The target is a VOC domain-containing protein.

Target sequence: MKTRCFDHIDLRVKNMEVARTFYAKFLPQLGFVHEKLGDDFHTFYSAGGDKPSEFFGFTQDRHHRPNGTRIAFWADTRDEVDRIAKLVRDAGGKTLEGPEVCADYSPGYYAFFFEDPDGNKLEICCRESPIIAKRTNFGEEFGNE

Starting antibody Fv, numbered sequentially along each chain: VH: EVQLVESGGGLIQPGGSLRLSCVVSGFTVSSYRMSWIRQAPGKGLEWVSVIRVFGETLYADSVKGRFTISRDSSQNTLYLQMNSLRAEDTAVYYCARSGRSFDAWGQGTLVTVSS VL: DIQMTQSPSPLSASVGDRVTITCQASQDVYYDLNWYQQKPGKAPKLLIHDANKLQAGVPSRFSGSGSGTDFTFTISSLQPEDIATYYCQQQYSMPLTFGGGTKVEIK

Modelled complex:
């Protein structure tokens, strides 16, 4: 059984152009391949699908102070986590931990934890078991099962 | 140069307490997962505890409730507080930098728990 | 808990021999397996991480292979300085666990 995905995120950032430049380095690699530019609200959104398309967007707030909320993106493979981690580091993101196995969360949980330029906490994770990586216990990815 | 130096080991009676220290240099103690690993005389290696970058801690079942891992970033030092010590806690205790592996180790400090 | 079983232990071989140590996990650990060398009276030293990746500064005569539950550590040509106990260790699931060790001796 799958949950519905989130429709969108509206993240607070201190400077729109700084945030756009940072997130443009890796969000397309996570499927957010289109942008809608804006001074007050900027979005990255997915290609394809009928509608609506989920999006990751930003509202500028020069007084923004990050909190303990963490937003985790799904990666399909550990190689993808590693590739995105390199993009984030090259973009100037602050590494908090990883990429590494976070066995304390669950067996084989593989993740990279970082901050954007404003200190918003983010994560890229792969929860796929190596042996069962091509299957789930439920859902449409394994409709033939 | 990465260095880890343990201290605080010694002889203690069962039920006693010790605090181990691990002073690190060449990196910041709070920027990596840090672990304690022990080796009983003539035996293999046993993971004891870890503290994550975020401050979360985990313990082997054999030491839960008795041992506490902590760190002090200002002193660049990792600690292991060991309470209610038992004979089976007798071991060399290593601190290690953790992550995908234990890629840097101290030389260890001996803890002997004996009557 | 994931049990790690090493064999053989102990192992005797001559200088120049190919040495093979196996490590079997009781459950699938993917490639999340490391190999350490511990010389007498010394701390362990990481040799191989992620099953088959050689740690920087480690001689190329050391190698690792395998995935899932069955792993192999190889010394292609045993040298006198390789007298040590070798440990495998899984990083996949808590608690992190080590094999029992394989003591390598020169004949």
């Amino acid at each position: 059984m799958k949950t519905r995905c989130f429709d969108h995120i509206d993240l607070r950032v201190k400077n729109m152009e700084v945030a756009r430049t940072f997130y443009a380095k890796f969000l397309p690699q996570l499927g957010f391949v289109h942008e809608k530019l804006g001074d007050d609200f900027h979005t990255f959104y997915s290609a394809g699908g009928d509608k609506p398309s989920e999006f990751f967007g930003f509202t500028q707030d020069r007084h923004h102070r990050p909190n303990g909320t963490r937003i985790a993106f799904w990666a399909d493979t550990r190689d993808e986590v590693d590739r995105i981690a390199k993009l984030v580091r090259d973009a100037g993101g602050k590494t908090l931990e990883g990429p590494e196995v976070c066995a304390d969360y669950s067996p084989g949980y593989y993740a990279f934890f970082f901050e954007d330029p404003d200190g918003n906490k983010l994560e890229i994770c792969c929860r796929e078991s190596p042996i069962i990586a091509k299957r789930t216990n439920f859902g449409e990815e394994f409709g033939n099962e | 140069e990465v260095q880890l130096v343990e201290s605080g080991g010694g002889l203690i009676q069962p039920g006693g307490s010790l605090r181990l220290s691990c002073v690190v240099s060449g990196f910041t103690v709070s920027s990596y997962r840090m672990s304690w690993i022990r080796q009983a005389p003539g035996k293999g290696l046993e993971w004891v505890s870890v503290i994550r970058v975020f401050g979360e801690t985990l313990y082997a079942d054999s030491v839960k409730g008795r041992f506490t891992i902590s760190r002090d970033s200002s002193q660049n030092t990792l600690y292991l507080q060991m309470n209610s010590l038992r004979a089976e806690d007798t071991a060399v205790y290593y601190c290690a930098r953790s992550g995908r592996s234990f890629d840097a180790w101290g030389q260890g400090t001996l803890v002997t728990v004996s009557s | 808990d994931i049990q790690m079983t090493q064999s053989p232990s102990p192992l005797s071989a001559s200088v120049g021999d190919r040495v093979t140590i196996t490590c079997q996990a009781s459950q699938d650990v993917y490639y999340d397996l490391n190999w350490y060398q511990q010389k007498p009276g010394k701390a362990p030293k990481l040799l191989i991480h992620d099953a088959n990746k050689l740690q920087a500064g480690v001689p190329s005569r050391f190698s690792g292979s395998g995935s899932g539950t069955d792993f192999t550590f190889t010394i292609s040509s045993l040298q006198p300085e390789d007298i040590a106990t070798y440990y495998c260790q899984q990083q996949y699931s808590m608690p992190l666990t080590f094999g029992g060790g394989t003591k390598v001796e020169i004949k």

All structures and outcomes here are computed, with predictions taking the place of laboratory measurements.

## Variant 1

VH F54K with VL Y92I is predicted to bind far worse than the starting template. Originally, VH Phe54 (CDR-H2) rests against target Leu96, Glu97 and Phe113. VL Tyr92 (CDR-L3) covers target Pro107, Gly108 and Pro130, with a backbone hydrogen bond to Gly108. The variant cannot be placed reliably, and either lost ring could be responsible.

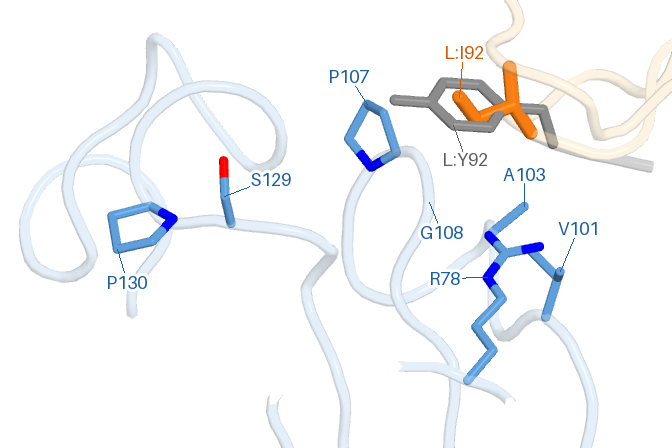
VL Y92I near target Pro107, Gly108 and Pro130, with the old side chain gray, the new one orange and target residues blue. These views use one predicted model apiece and draw its polar contacts as dashes; some don't hold up in repeat predictions, and the text doesn't count them.

## Variant 2

VH R33L with VL Y30W is expected to hurt greatly, and no dependable complex emerges. In the template, VH Arg33 (CDR-H1) forms salt bridges with target Glu97, Glu100 and Asp104, which leucine cannot do. Tryptophan might also crowd the site where VL Tyr30 (CDR-L1) meets target Arg78 and Pro130.

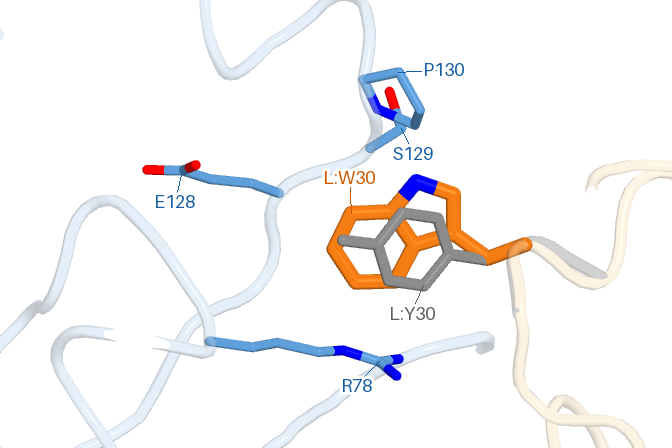
VL Y30W near target Arg78, Ser129 and Pro130.

## Variant 3

VH G99N with VL S93A comes out ahead in the prediction and becomes the template. Neither position changes partners: VH 99 (CDR-H3) only grazes target Glu100, and VL 93 stays against target Pro107. The gain may be indirect, as VH Ser98 and the backbone of VH Arg100 now hydrogen-bond to target Glu100.

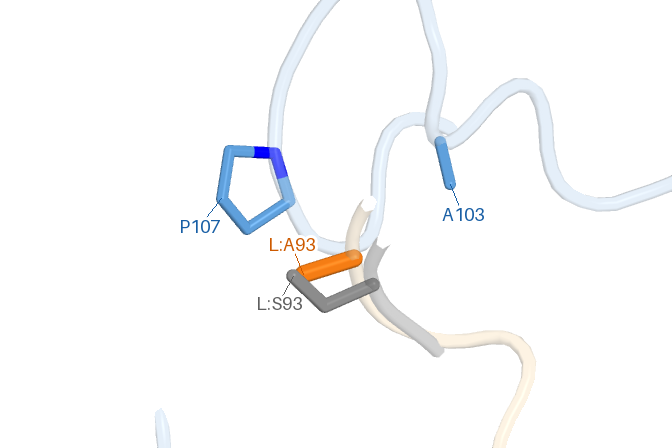
VL S93A beside target Ala103 and Pro107.

## Variant 4

Combining VH N99S with VL Y31K and M94K is predicted to be harmful. VL Lys31 loses the tyrosine's contact with target Ile131. VL Lys94 keeps the methionine's contact with target Asp104, without forming a salt bridge, but leaves Ala103. VH Ser99 still skims target Glu100, yet the neighboring hydrogen bonds gained in variant 3 disappear. Any of these losses may contribute.

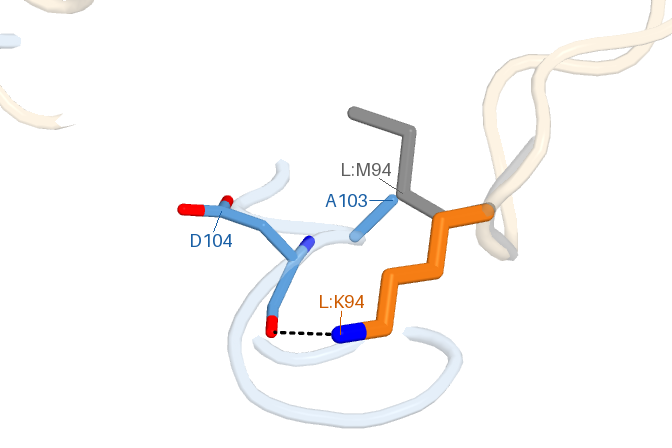
VL M94K beside target Ala103 and Asp104.

## Variant 5

VL Y92W alone is predicted to be harmless, with no clear gain, so the template keeps tyrosine. Tryptophan likewise lies against target Pro107 and Gly108 and preserves the backbone hydrogen bond. This loop appears to accept either ring, although VL Asp28 loses contact with target Pro130, and VL Tyr30 with target Arg78.

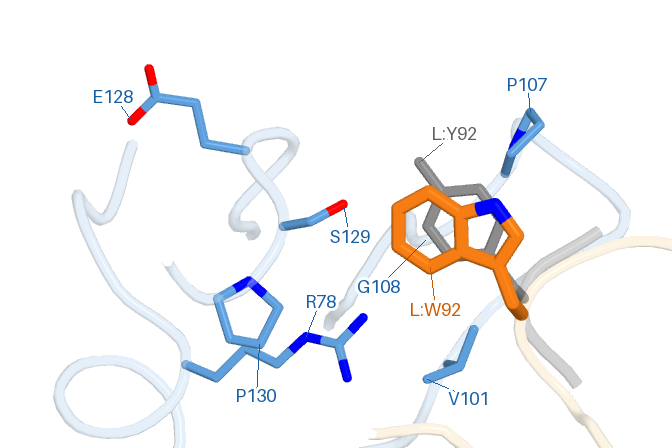
VL Y92W near target Pro107, Gly108 and Pro130.

## Variant 6

With VL D28M and D32L, the design is predicted to bind worse. VL Asp28 hydrogen-bonds to the backbone of target Ile131 and Ile132, whereas methionine finds no lasting partner. VL Leu32 touches target Arg78 and Val101 but gives up the aspartate's salt bridge to Arg78. Nonpolar contact seems a poor exchange for these CDR-L1 polar bonds.

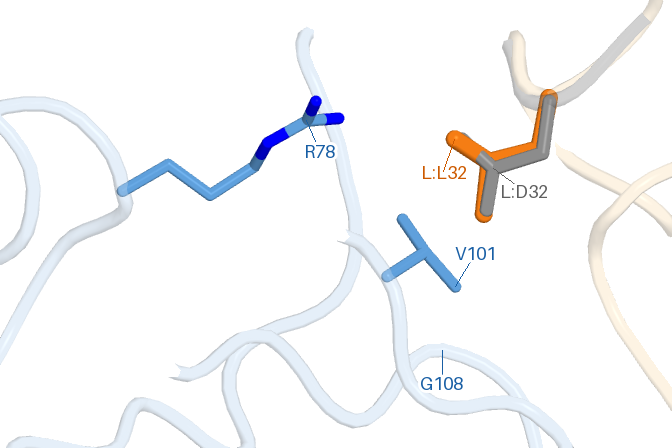
VL D32L near target Arg78 and Val101, with the old binder laid onto the new pose.

## Variant 7

VH R100N with VL D28H and Y31E falls far behind in the prediction. VH Arg100 makes a salt bridge to Asp82 on a target helix and a hydrogen bond to Tyr110 on a strand. The shorter asparagine reaches neither, bonding instead to the backbone of target Pro99 and Val101. Both VL positions also disengage from the loop around target Ile131, so the damage may be shared.

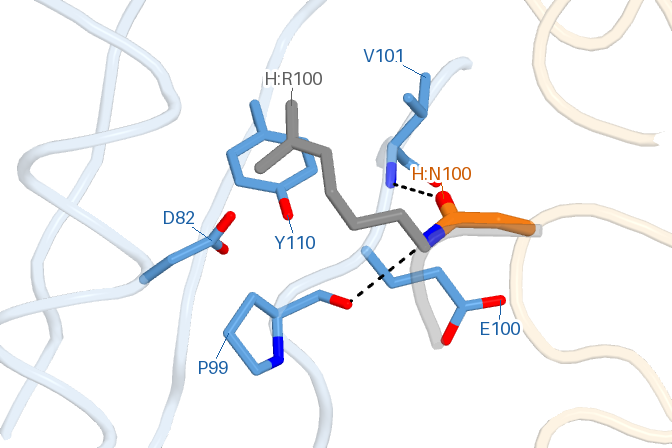
VH R100N near target Asp82, Pro99, Val101 and Tyr110.

## Variant 8

VH L58G with VL Q91I and Y92W is expected to help, and the template adopts all three. VL Ile91 settles against target Val101, a nonpolar partner that glutamine only brushed, and VL Trp92 extends to target Glu128. VH Gly58 gives up the leucine's contact with target Asp104, while nearby VH Glu56 gains a hydrogen bond to target Tyr105. Since Y92W alone was neutral, the benefit probably involves the other mutations.

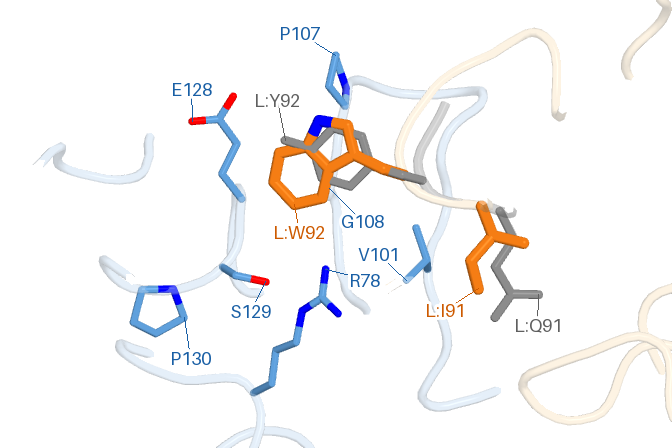
VL Y92W and Q91I near target Val101, Pro107, Gly108 and Glu128.

## Variant 9

VH E56K with VL I91Y and W92Y is expected to hurt. VH Glu56 pairs with target Arg70 and hydrogen-bonds to Tyr105; lysine abandons both for a salt bridge to target Asp104. VL Tyr91 still meets target Val101, while VL Tyr92 falls short of target Glu128. The charge reversal is a plausible cause, though it is not tested alone.

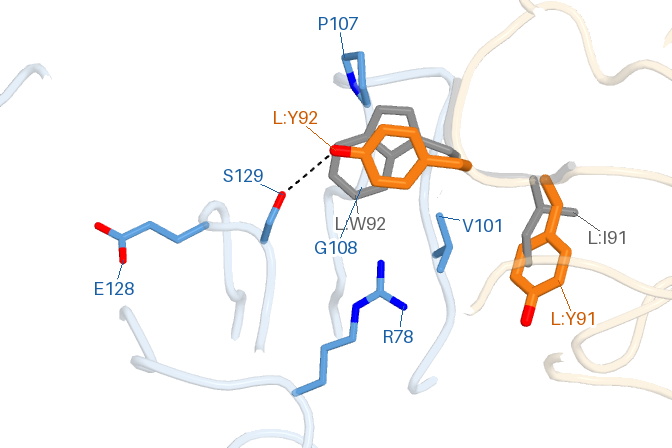
VL W92Y and I91Y near target Val101, Pro107, Gly108 and Glu128.

## Variant 10

Together, VH F54D, S98H and R100F are predicted to be very harmful. VH Phe54 now sits against target Thr95 and the strand residues Phe113, Phe114, Glu115 and Lys121, a broad surface that the small, charged aspartate vacates. VH His98 loses the serine's hydrogen bond to target Glu100. VH Phe100 touches that glutamate but cannot reproduce the arginine's bonds to target Asp82, Pro99 and Tyr110.

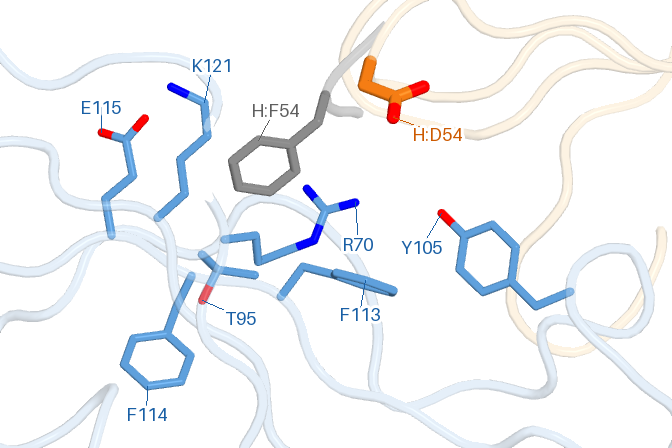
VH F54D near target Arg70, Thr95, Phe113 and Lys121.

## Variant 11

VH F54W and R100N with VL W92H leave predicted binding about the same, and the template stands. VH Trp54 keeps the phenylalanine's contacts, reaches target Arg70 and hydrogen-bonds to Glu115. VL His92 holds target Pro107 and Gly108 but releases Glu128. VH Asn100 again loses target Asp82 and Tyr110, so the arginine is not indispensable; gains at VH 54 may offset its loss.

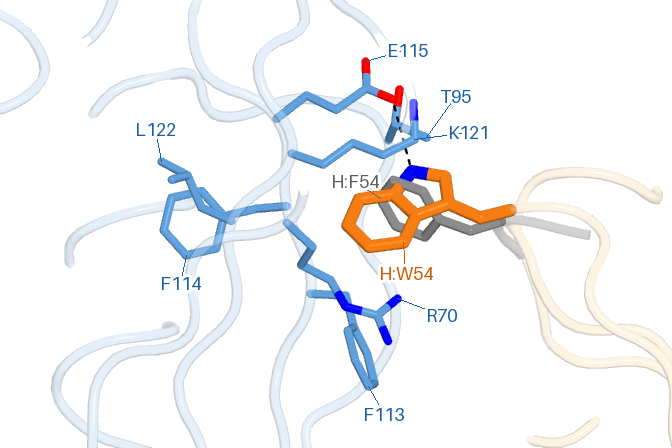
VH F54W near target Arg70, Phe113, Glu115 and Lys121.

## Variant 12

VH V53R comes out behind in the prediction. Arginine retains the valine's contact and backbone hydrogen bond with target Glu97, and adds contacts with Thr95 and Leu96. However, VH Arg33 loses its salt bridge to target Glu97. Another positive charge here may disturb that pairing, outweighing the added contact.

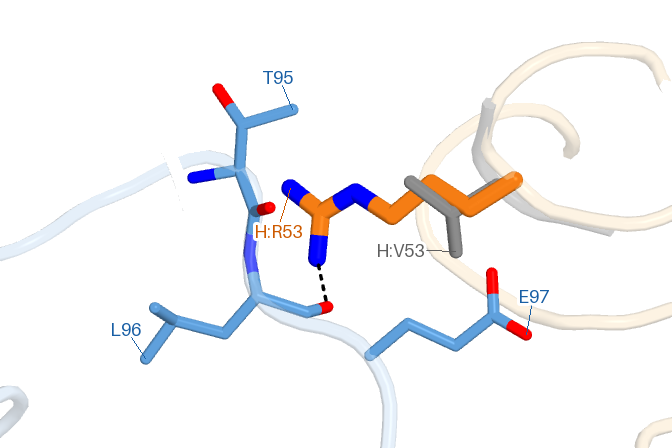
VH V53R beside target Thr95, Leu96 and Glu97.

## Variant 13

VH R100I with VL D32I is predicted to bind worse. VH Ile100 offers only a backbone hydrogen bond to target Glu100, losing the links to Asp82 and Tyr110. VL Ile32 leans on target Arg78 and Val101 with no charge to pair. Losing the salt bridges to both helical residues, Arg78 and Asp82, probably explains the decline.

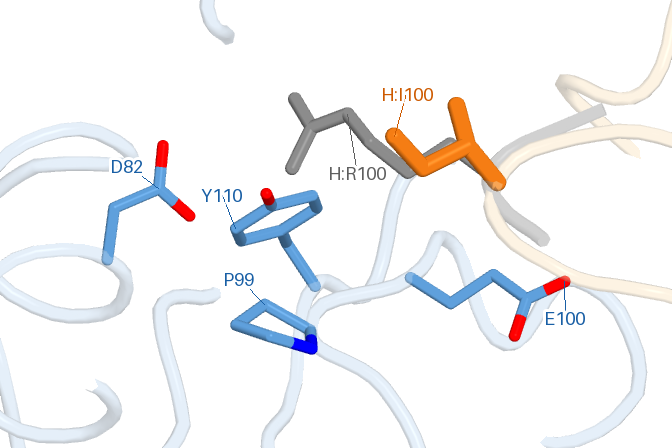
VH R100I near target Asp82, Glu100 and Tyr110.

## Variant 14

VH R52H is predicted to be helpful and is carried forward. Histidine replaces the arginine's salt bridges to target Glu97 and Asp104 with hydrogen bonds, keeping contact with Tyr105 but not Cys102. VH Arg33 gains close contact with target Glu97, and VH Val53 with target Thr95. A compact polar ring may satisfy the acids while leaving its neighbors more room.

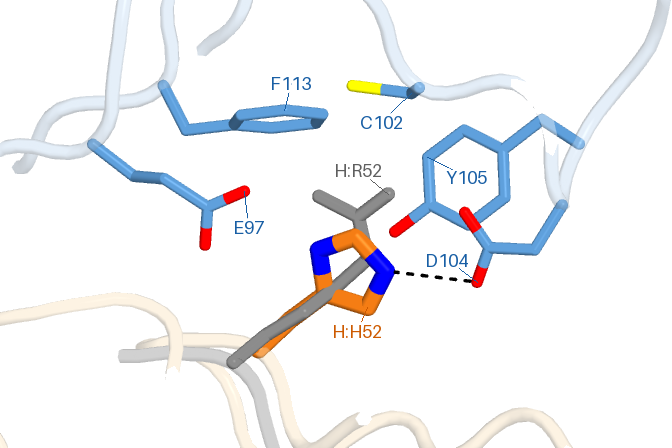
VH R52H among target Glu97, Asp104 and Tyr105.

## Variant 15

VH R33D with VL I91M is expected to hurt badly, and its position on the target is unresolved. Aspartate would put a negative charge where VH Arg33 pairs with target Glu97 and Glu100 and bonds to the Val101 backbone. Repulsion is a likely cause, although replacing VL Ile91 against target Val101 could contribute.

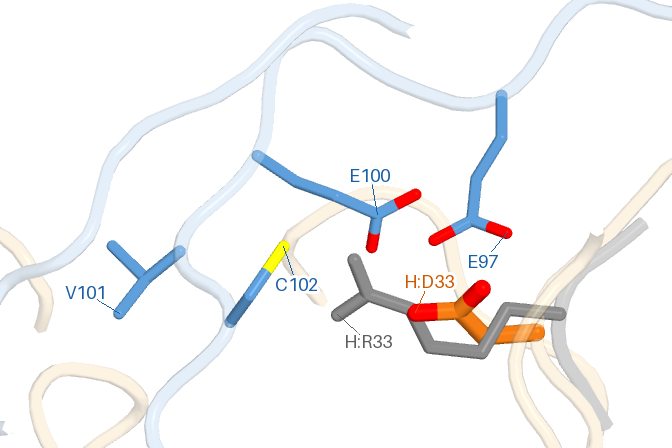
VH R33D near target Glu97, Glu100 and Val101, with the variant laid onto the earlier design's pose.

## Variant 16

VH R100W with VL Y31R and A93I comes out far behind in the prediction. VH Trp100 keeps the backbone bond to target Glu100 but loses Asp82, Pro99 and Tyr110. VL Arg31 drops the tyrosine's contact with target Ile132, as does neighboring VL Tyr30. VL Ile93 still meets target Pro107, making the other two mutations the likelier causes.

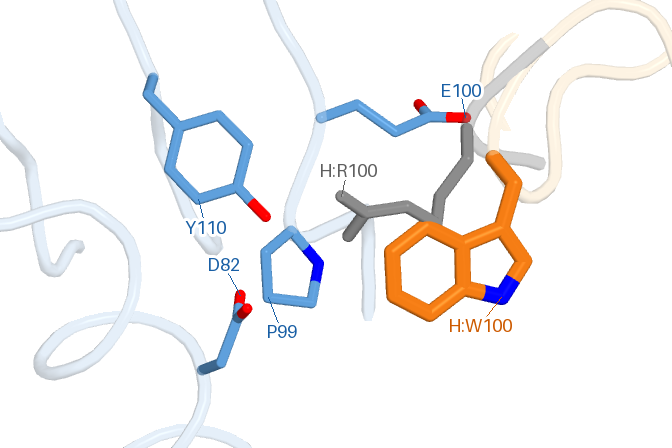
VH R100W near target Asp82, Pro99, Glu100 and Tyr110.

## Variant 17

VH H52I is predicted to bind far worse. Isoleucine stays against target Tyr105 but cannot form the histidine's hydrogen bonds to Glu97 and Asp104. VH Val53 also loses its backbone bond to target Glu97. Together with variant 14, this suggests that the site needs a hydrogen-bond donor more than a full positive charge.

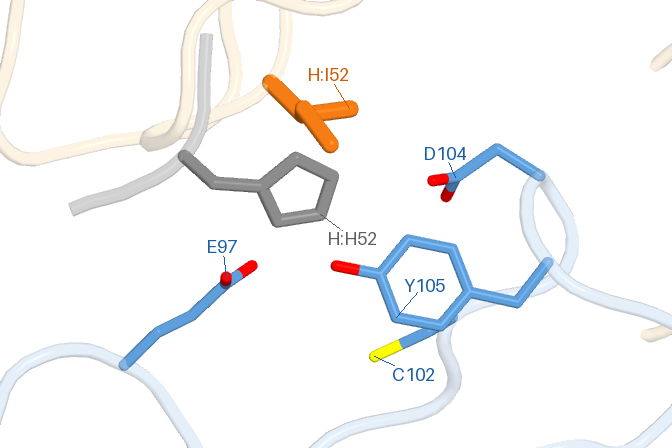
VH H52I among target Glu97, Asp104 and Tyr105.

## Final design and target preferences

The best design is variant 14, carrying VH R52H, L58G and G99N with VL Q91I, Y92W and S93A. It is predicted to bind far better than the start, with moderate confidence in the modelled interface.

Final sequence: VH: EVQLVESGGGLIQPGGSLRLSCVVSGFTVSSYRMSWIRQAPGKGLEWVSVIHVFGETGYADSVKGRFTISRDSSQNTLYLQMNSLRAEDTAVYYCARSNRSFDAWGQGTLVTVSS VL: DIQMTQSPSPLSASVGDRVTITCQASQDVYYDLNWYQQKPGKAPKLLIHDANKLQAGVPSRFSGSGSGTDFTFTISSLQPEDIATYYCQQIWAMPLTFGGGTKVEIK

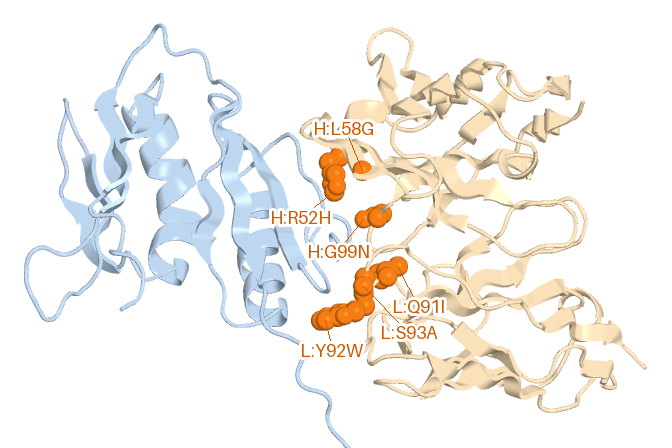
The final complex, with the target pale blue, the binder pale orange and side chains that differ from the start as orange spheres.

The predictions favor polar partners for the acidic target loop containing Glu97, Glu100 and Asp104: arginine at VH 33, histidine at VH 52 and a hydrogen-bonding serine at VH 98. Around this loop, they favor complementary charges, with VH Glu56 facing target Arg70, VL Asp32 facing target Arg78, and VH Arg100 facing target Asp82, though that arginine is replaceable in one combination.

The remaining surface appears to suit rings and nonpolar side chains. These include phenylalanine, or possibly tryptophan, at VH 54 against the target strands, and an aromatic at VL 92 over target Pro107 and Gly108. VL Ile91 covers target Val101, and VL Tyr31 lies against target Ile132.

The clearest things to avoid, each tested alone, are isoleucine at VH 52 and arginine at VH 53. Less directly, because the mutations come in groups, the predictions disfavor removing or reversing the paired charges and putting charged residues at VH 54 or VL 31.